# A minibinder against an actinomycete SCP2 domain

The surface in question, on an SCP2 domain-containing protein from Actinomycetes, is built from helical segments, a short stretch of strand and adjoining loop residues. It mixes hydrophobic side chains with polar and charged ones.

Target sequence: MTDALKFFSQEWCDAAHVAVNANPAVYQGFKDPATFTNRMEFGVTGRDDLVCHLAWDRGTVVSWTPRKYDDHDLWIKVTGSLETWQQAAAGQAEGGTLLMAGQIKFTKGPMSSAIENAGALNNFLLTWGQVPTEWAV

The starting binder is helical and 69 residues long: MSEKERVWRELVEVARGNPQLDEFVRRMRGKMQRLDVESLEHYIRVFKEIRDFPPERIEELIKLMERAL

This is the structural model for those sequences.
């Protein structure tokens, strides 16, 4: 039995990094993956201790770790409740629907990028469900 | 005027910039007026981002918003 990894821990991020890059549905969900290159933050609403930073290079994750970049280096910052992230990872709600409902919120950067790339967002969040996750964090 | 009334008026004004969004807000008025200020501000941001999208794309996004409401 593999122990569940604490959500957004370094070990969780490492596993998610592998899973996302191994899933072609994430790459294929981008409108133009060849130009999707940026740095992002994903956070948990009301939990400053639960944050991770991603770097994308042409539709592929090249870095995924708890806090790494200063705010000015981040193009987009996204927040949601633990329940919201868990629902998306379990496939109980699509990322695009959660975004349009306001359960996933942009706190910095253009929401239009996620709207245009809703397929990638949906598949990205669903792929988190492949990581054995401890959500009681 | 309350903060929620001011935000509601802004949402309606932004929606008028696109006939599909204007019709959506009119149809969903009852449900949307029960939302809190933060949720209304979210929809203002959404509408500003999508109002210049192609009509068929906006229709898809409206269906998602209807399911959420």
């Amino acid at each position: 039995m593999t122990d569940a990894l604490k959500f957004f821990s370094q070990e969780w991020c490492d596993a998610a990094h592998v899973a996302v890059n191994a899933n072609p549905a994430v790459y294929q969900g981008f409108k133009d993956p060849a130009t999707f290159t940026n740095r992002m933050e994903f956070g948990v609403t009301g939990r400053d201790d639960l944050v991770c930073h991603l770097a994308w290079d042409r539709g592929t994750v090249v870095s995924w770790t708890p806090r790494k970049y200063d705010d000015h280096d981040l193009w987009i910052k996204v927040t949601g409740s633990l329940e919201t992230w868990q629902q998306a990872a379990a496939g109980q709600a699509e990322g695009g629907t959660l975004l349009m409902a306001g359960q996933i919120k942009f706190t910095k950067g253009p929401m239009s990028s996620a709207i245009e790339n809703a397929g990638a967002l949906n598949n990205f969040l669903l792929t988190w469900g492949q990581v054995p996750t401890e959500w009681a964090v | 005027m309350s903060e929620k009334e001011r935000v509601w008026r802004e949402l309606v004004e932004v929606a008028r910039g696109n006939p599909q969004l204007d019709e959506f807000v009119r149809r969903m008025r009852g449900k949307m007026q029960r939302l809190d200020v933060e949720s209304l501000e979210h929809y203002i941001r959404v509408f500003k981002e999508i109002r210049d999208f192609p009509p068929e794309r906006i229709e898809e996004l409206i269906k998602l918003m209807e399911r959420a409401l």

All structures and outcomes here come from prediction, not measurement. Each variant is made from the best design so far, the incumbent. Substitutions are always in the binder, and the residues they contact are the target's.

## 1. V46I/E49A

Both positions lie in the binder's helix 3. The starting design has no reliable placement on the target, so V46 and E49 have no assignable contacts. The pair is computed to give tighter binding and is carried forward. I46 rests on target M100, and A49 on M111 and S112. Added hydrophobic surface and removal of a charge could each help.

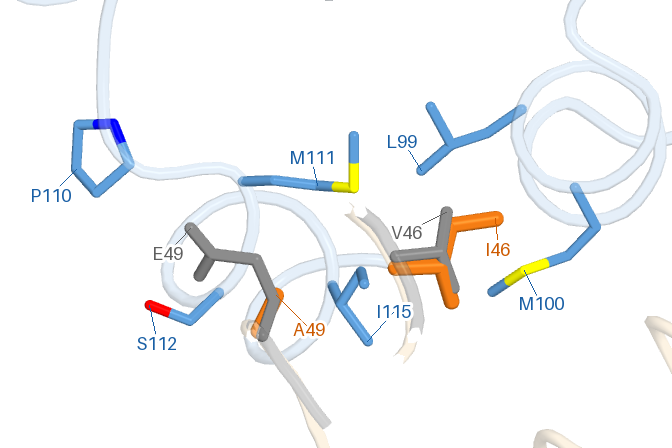
E49A and V46I near target M100, M111 and S112, with old side chains gray, new ones orange and target residues blue. Throughout, dashed lines are the polar contacts of just the one model drawn; some don't hold up in repeat predictions, and the text doesn't count them.

## 2. I46K/L64F

I46 touches target M100, while L64, in helix 4, lies against G96. These substitutions yield a far looser predicted binder, which no longer docks convincingly. A charge against methionine is a plausible cause, though the bulkier residue at 64 may contribute.

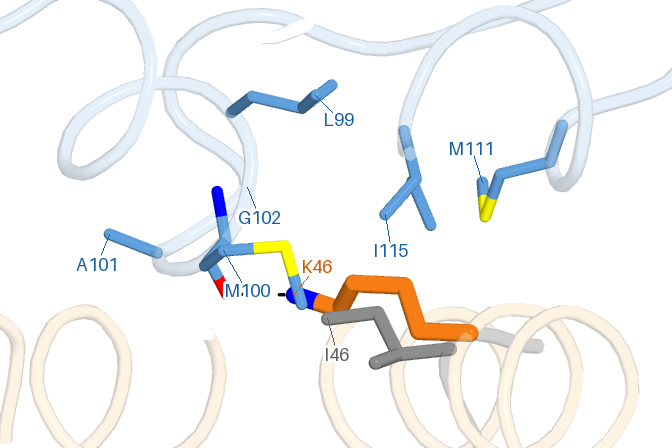
I46K beside target M100, M111 and I115.

## 3. M28Q/R45Q

M28, in helix 2, makes no lasting target contact, and R45, in helix 3, grazes M111. Of incumbent and variant, the better predicted binder is the variant, by far, and it takes over. Q45 settles against target M111, while Q28 stays off the interface. Binder L64 loses its G96 contact, and binder R67 its salt bridge to target E94. Location makes Q45 the likelier contributor, but neither substitution is tested alone.

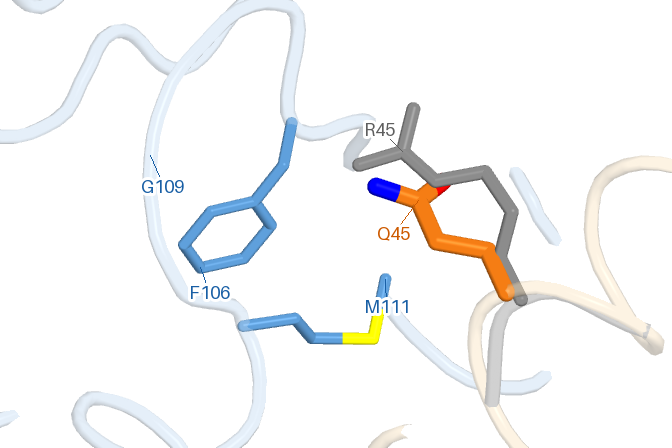
R45Q with target F106, G109 and M111.

## 4. Q45K/E60R

Q45 leans on target M111; E60, in helix 4, has no regular partner on the target. Computed binding is much weaker. K45 only brushes M111, and R60 stays clear. Lysine behaves like the earlier arginine, suggesting that long cationic side chains fit poorly here.

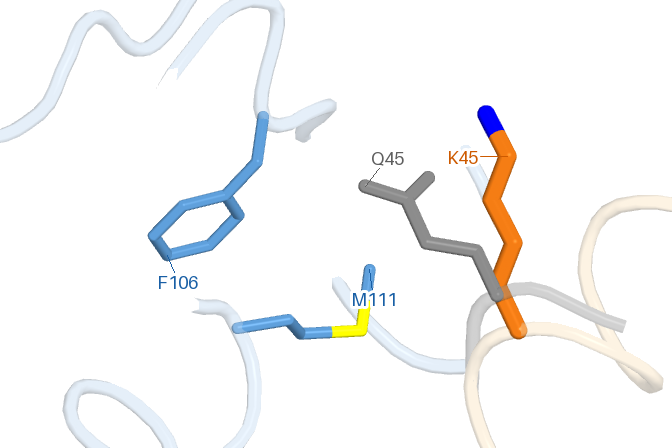
Q45K with target F106 and M111.

## 5. A68V

A68, near the end of helix 4, touches target M100 and A101. Valine yields a tighter predicted binder, which becomes the incumbent. V68 keeps both partners, and binder L64 gains a contact with target T97. The extra methyl groups probably fill space that alanine leaves open.

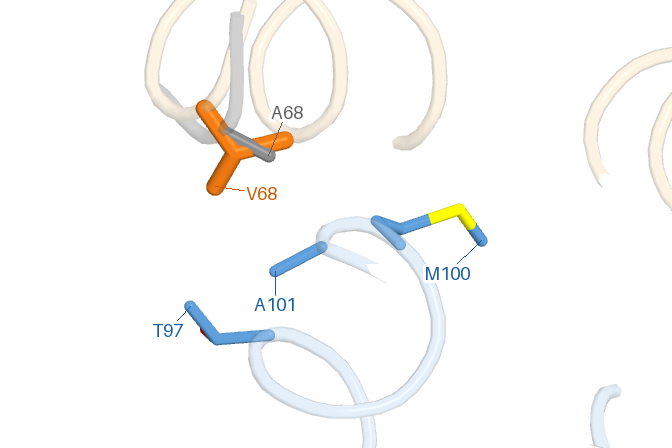
A68V with target T97, M100 and A101.

## 6. A49W/F53A

A49 sits against target M111 and S112, and F53, in the loop after helix 3, covers S112, I115 and E116. Of the two designs, prediction strongly prefers the incumbent. The variant finds no dependable binding mode. Tryptophan may crowd a close approach while alanine strips away a broad contact, and either could suffice.

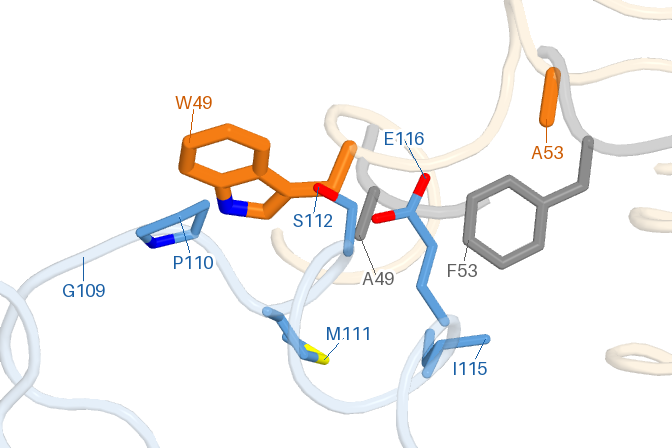
A49W and F53A with target M111, S112, I115 and E116.

## 7. A49G

This removes only the methyl group that meets target M111 and S112. The computed result is much weaker binding. G49 loses M111 and scarcely reaches S112. The methyl appears to supply important packing, and glycine may also destabilize the helix.

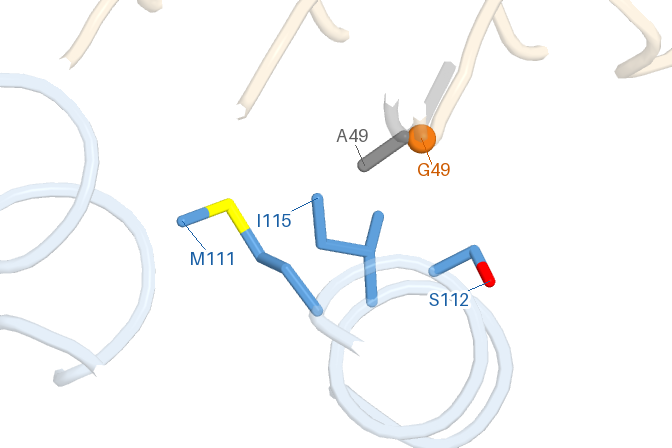
A49G with target M111, S112 and I115.

## 8. R57M

R57, in helix 4, hydrogen-bonds to the backbone of target I115. Methionine yields a binder predicted to be about equivalent, so the incumbent stays. M57 lies against I115 and E116, and this packing presumably offsets the lost bond.

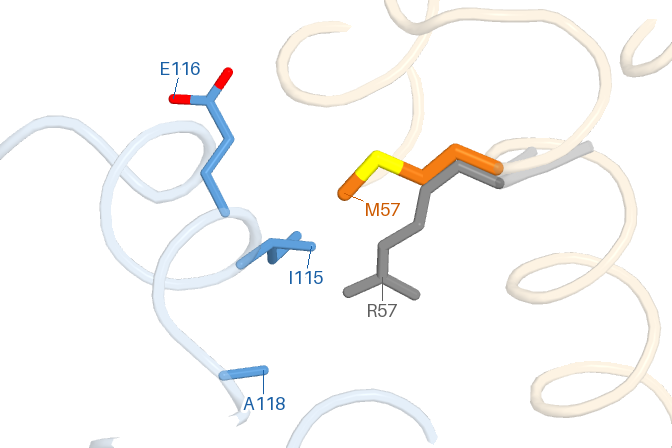
R57M with target I115, E116 and A118.

## 9. Q45L/V68W

In the incumbent, Q45 touches target M111 and hydrogen-bonds to the F106 backbone, while V68 meets M100 and A101. The better predicted binder of the two is the incumbent, by a wide margin. The variant cannot be placed with confidence. Leucine's side chain cannot make the hydrogen bond and tryptophan may be too large, so both are suspect.

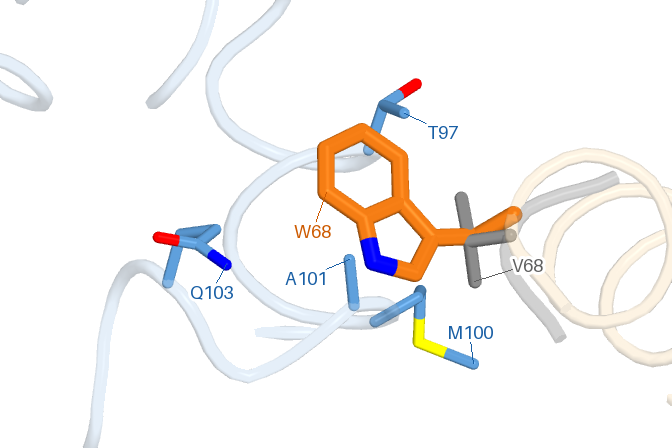
V68W with target T97, M100, A101 and Q103.

## 10. F53Q/R67Q

F53 spans target S112, I115 and E116; R67, in helix 4, now has no persistent target contact. Binding is computed to weaken. Neither glutamine engages the target, and binder L61 loses hold of I115. Removal of the ring is the more direct explanation, although it is not isolated.

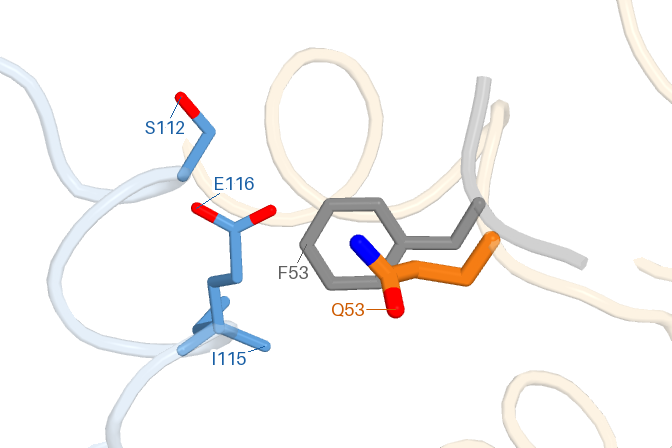
F53Q with target S112, I115 and E116.

## 11. F53V/L64N

F53 covers the same patch, and L64 rests on target T97 and M100. The substitutions yield a much looser binder in the prediction. V53 makes no sustained contact, and N64 retains only M100. Valine seems too short to stand in for the ring, and asparagine offers less nonpolar surface than leucine.

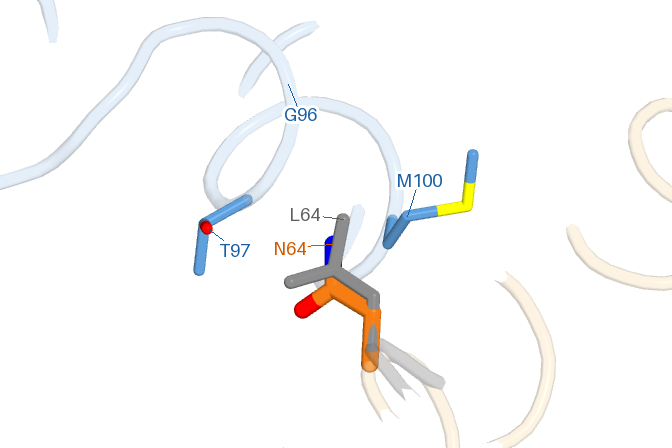
L64N with target G96, T97 and M100.

## 12. Y43M/L64F

Y43, in helix 3, hydrogen-bonds to the backbone of target M100, and L64 touches T97 and M100. Between the two designs, the incumbent is predicted to bind far better. M43 disengages, while F64 keeps leucine's partners. Binder H42 gains target M111 and L61 gains M100, but F53 loses S112 and V68 loses M100. The missing bond, repacking around the larger ring, or both may be responsible.

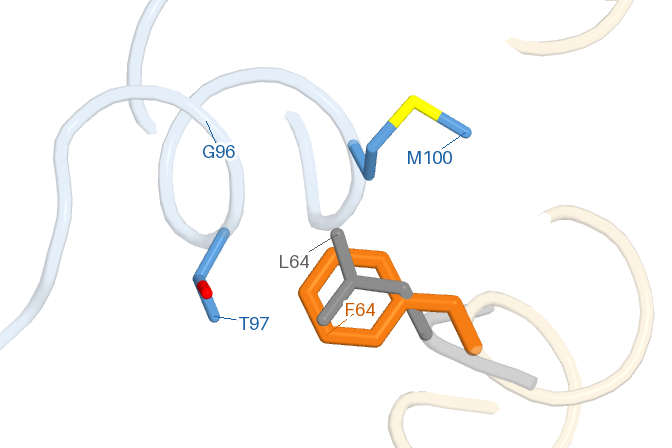
L64F with target G96, T97 and M100.

## 13. S39G/L64M

S39, in helix 3, has no stable target contact; L64 lies on T97 and M100. Computed binding is essentially unaltered, and neither substitution is kept. G39 remains off the interface, while M64 holds both partners and adds G96. A flexible hydrophobic chain appears to replace leucine adequately, with no evident benefit from the added contact.

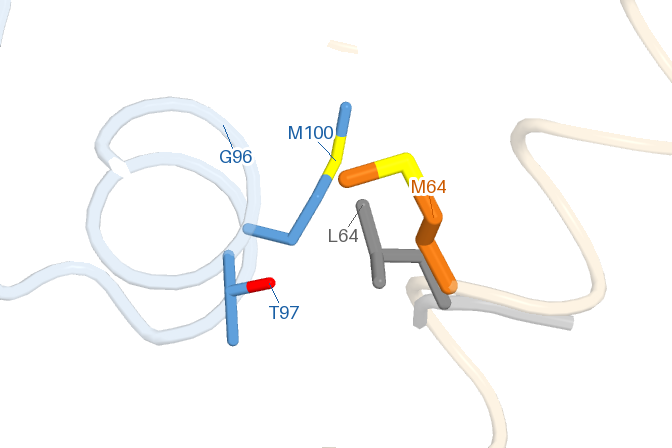
L64M with target G96, T97 and M100.

## 14. V68I

V68, against target M100 and A101, grows by one carbon. This yields a far looser predicted binder. I68 keeps both partners and binder L61 gains M100, but binder Y43 loses its bond to the M100 backbone. The extra bulk probably nudges the helices enough to disturb a bond made elsewhere in the binder.

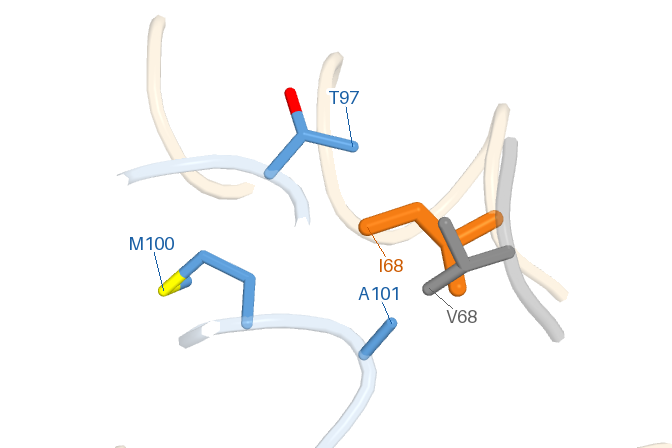
V68I with target T97, M100 and A101.

## 15. R57Y/V68T

R57 bonds to the target's I115 backbone, and V68 contacts M100 and A101. Of the two designs, the better modelled binder is the incumbent. Y57 preserves the bond and adds packing against I115, but T68 keeps only A101, and binder Y43 again loses its hydrogen bond. Threonine resembles valine in shape, so its polarity may be the difficulty, though R57Y cannot be excluded.

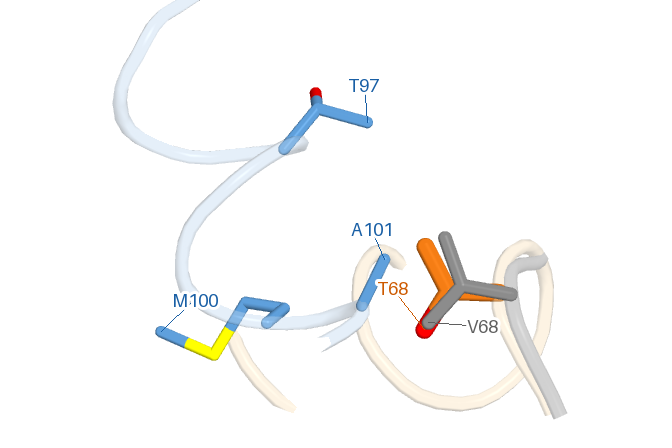
V68T with target T97, M100 and A101.

## 16. H42N/F53M

H42, in helix 3, hydrogen-bonds to the target's L99 backbone and touches G102 and K105; F53 covers S112, I115 and E116. The calculation gives much weaker binding. N42 merely skims L99 through G102, M53 misses E116, and binder Y43 loses its bond to M100. Asparagine may be too short, and methionine may cover less surface than the ring.

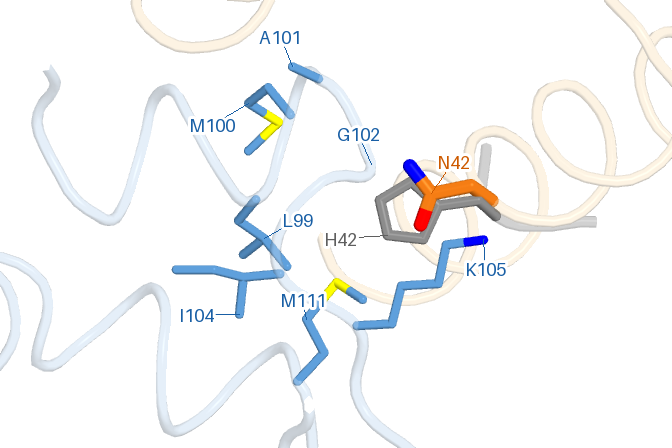
H42N with target L99, M100, G102 and K105.

## 17. H42M/A49E

H42 engages target L99, G102 and K105, and A49 meets M111 and S112. The pair yields a looser predicted binder, in a shifted pose. M42 contacts M100, G102 and M111 without the L99 bond. E49 touches P110 and S112, hydrogen-bonding to the M111 and S112 backbones and the S112 side chain.

Binder I46 moves from target M100 to S112 and I115, Y43 trades its M100 bond for packing, and F53 loses I115. Glutamate can thus be accommodated, but its new bonds apparently do not repay what the pair disrupts.

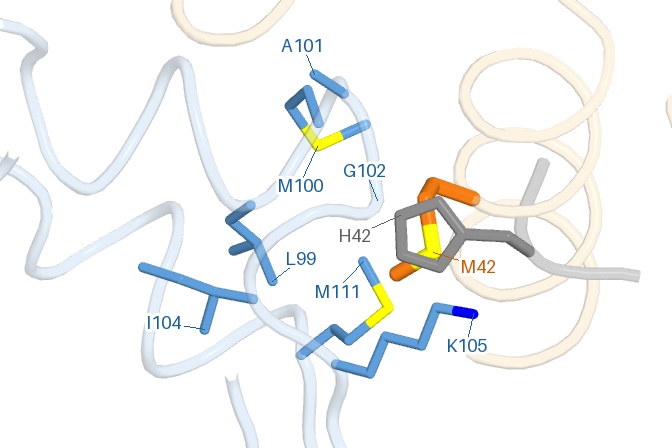
H42M with target L99, M100, G102, K105 and M111.

## What this target wants

The best design is variant 5, carrying M28Q/R45Q/V46I/E49A/A68V. Its interface is confidently modelled, and it is predicted to bind far better than the start.

Final sequence: MSEKERVWRELVEVARGNPQLDEFVRRQRGKMQRLDVESLEHYIQIFKAIRDFPPERIEELIKLMERVL

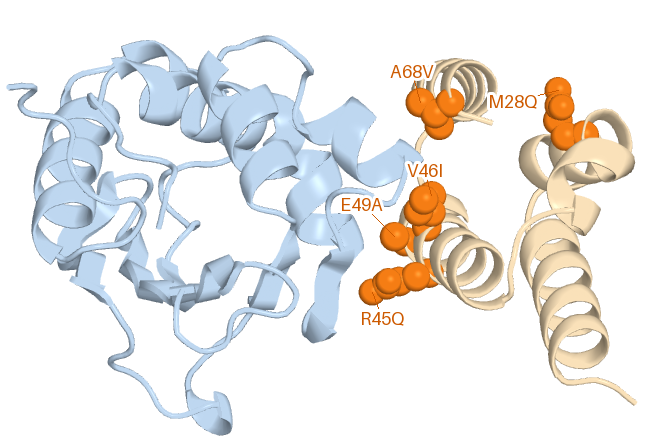
The final complex, target pale blue and binder pale orange, with side chains that differ from the start as orange spheres.

The predictions favor hydrophobic packing from helices 3 and 4 and their connecting loop. Binder I46, L64, M65 and V68 gather around target M100; Q45, I46 and A49 meet M111; and I50, F53 and L61 cover I115. Binder H42, Y43, Q45 and R57 add hydrogen bonds to the target backbone at L99, M100, F106 and I115, respectively.

Single substitutions give the firmest preferences: alanine over glycine at 49, valine over both alanine and isoleucine at 68, and either arginine or methionine at 57. Paired substitutions more tentatively favor histidine at 42, tyrosine at 43, neutral glutamine at 45, isoleucine at 46, phenylalanine at 53, and leucine or methionine at 64.

The predictions argue against positive charge at 45 or 46, bulk at 49 or 68, and losing the ring at 53. They also disfavor designs that gain contacts at the expense of the backbone hydrogen bonds to target L99 and M100.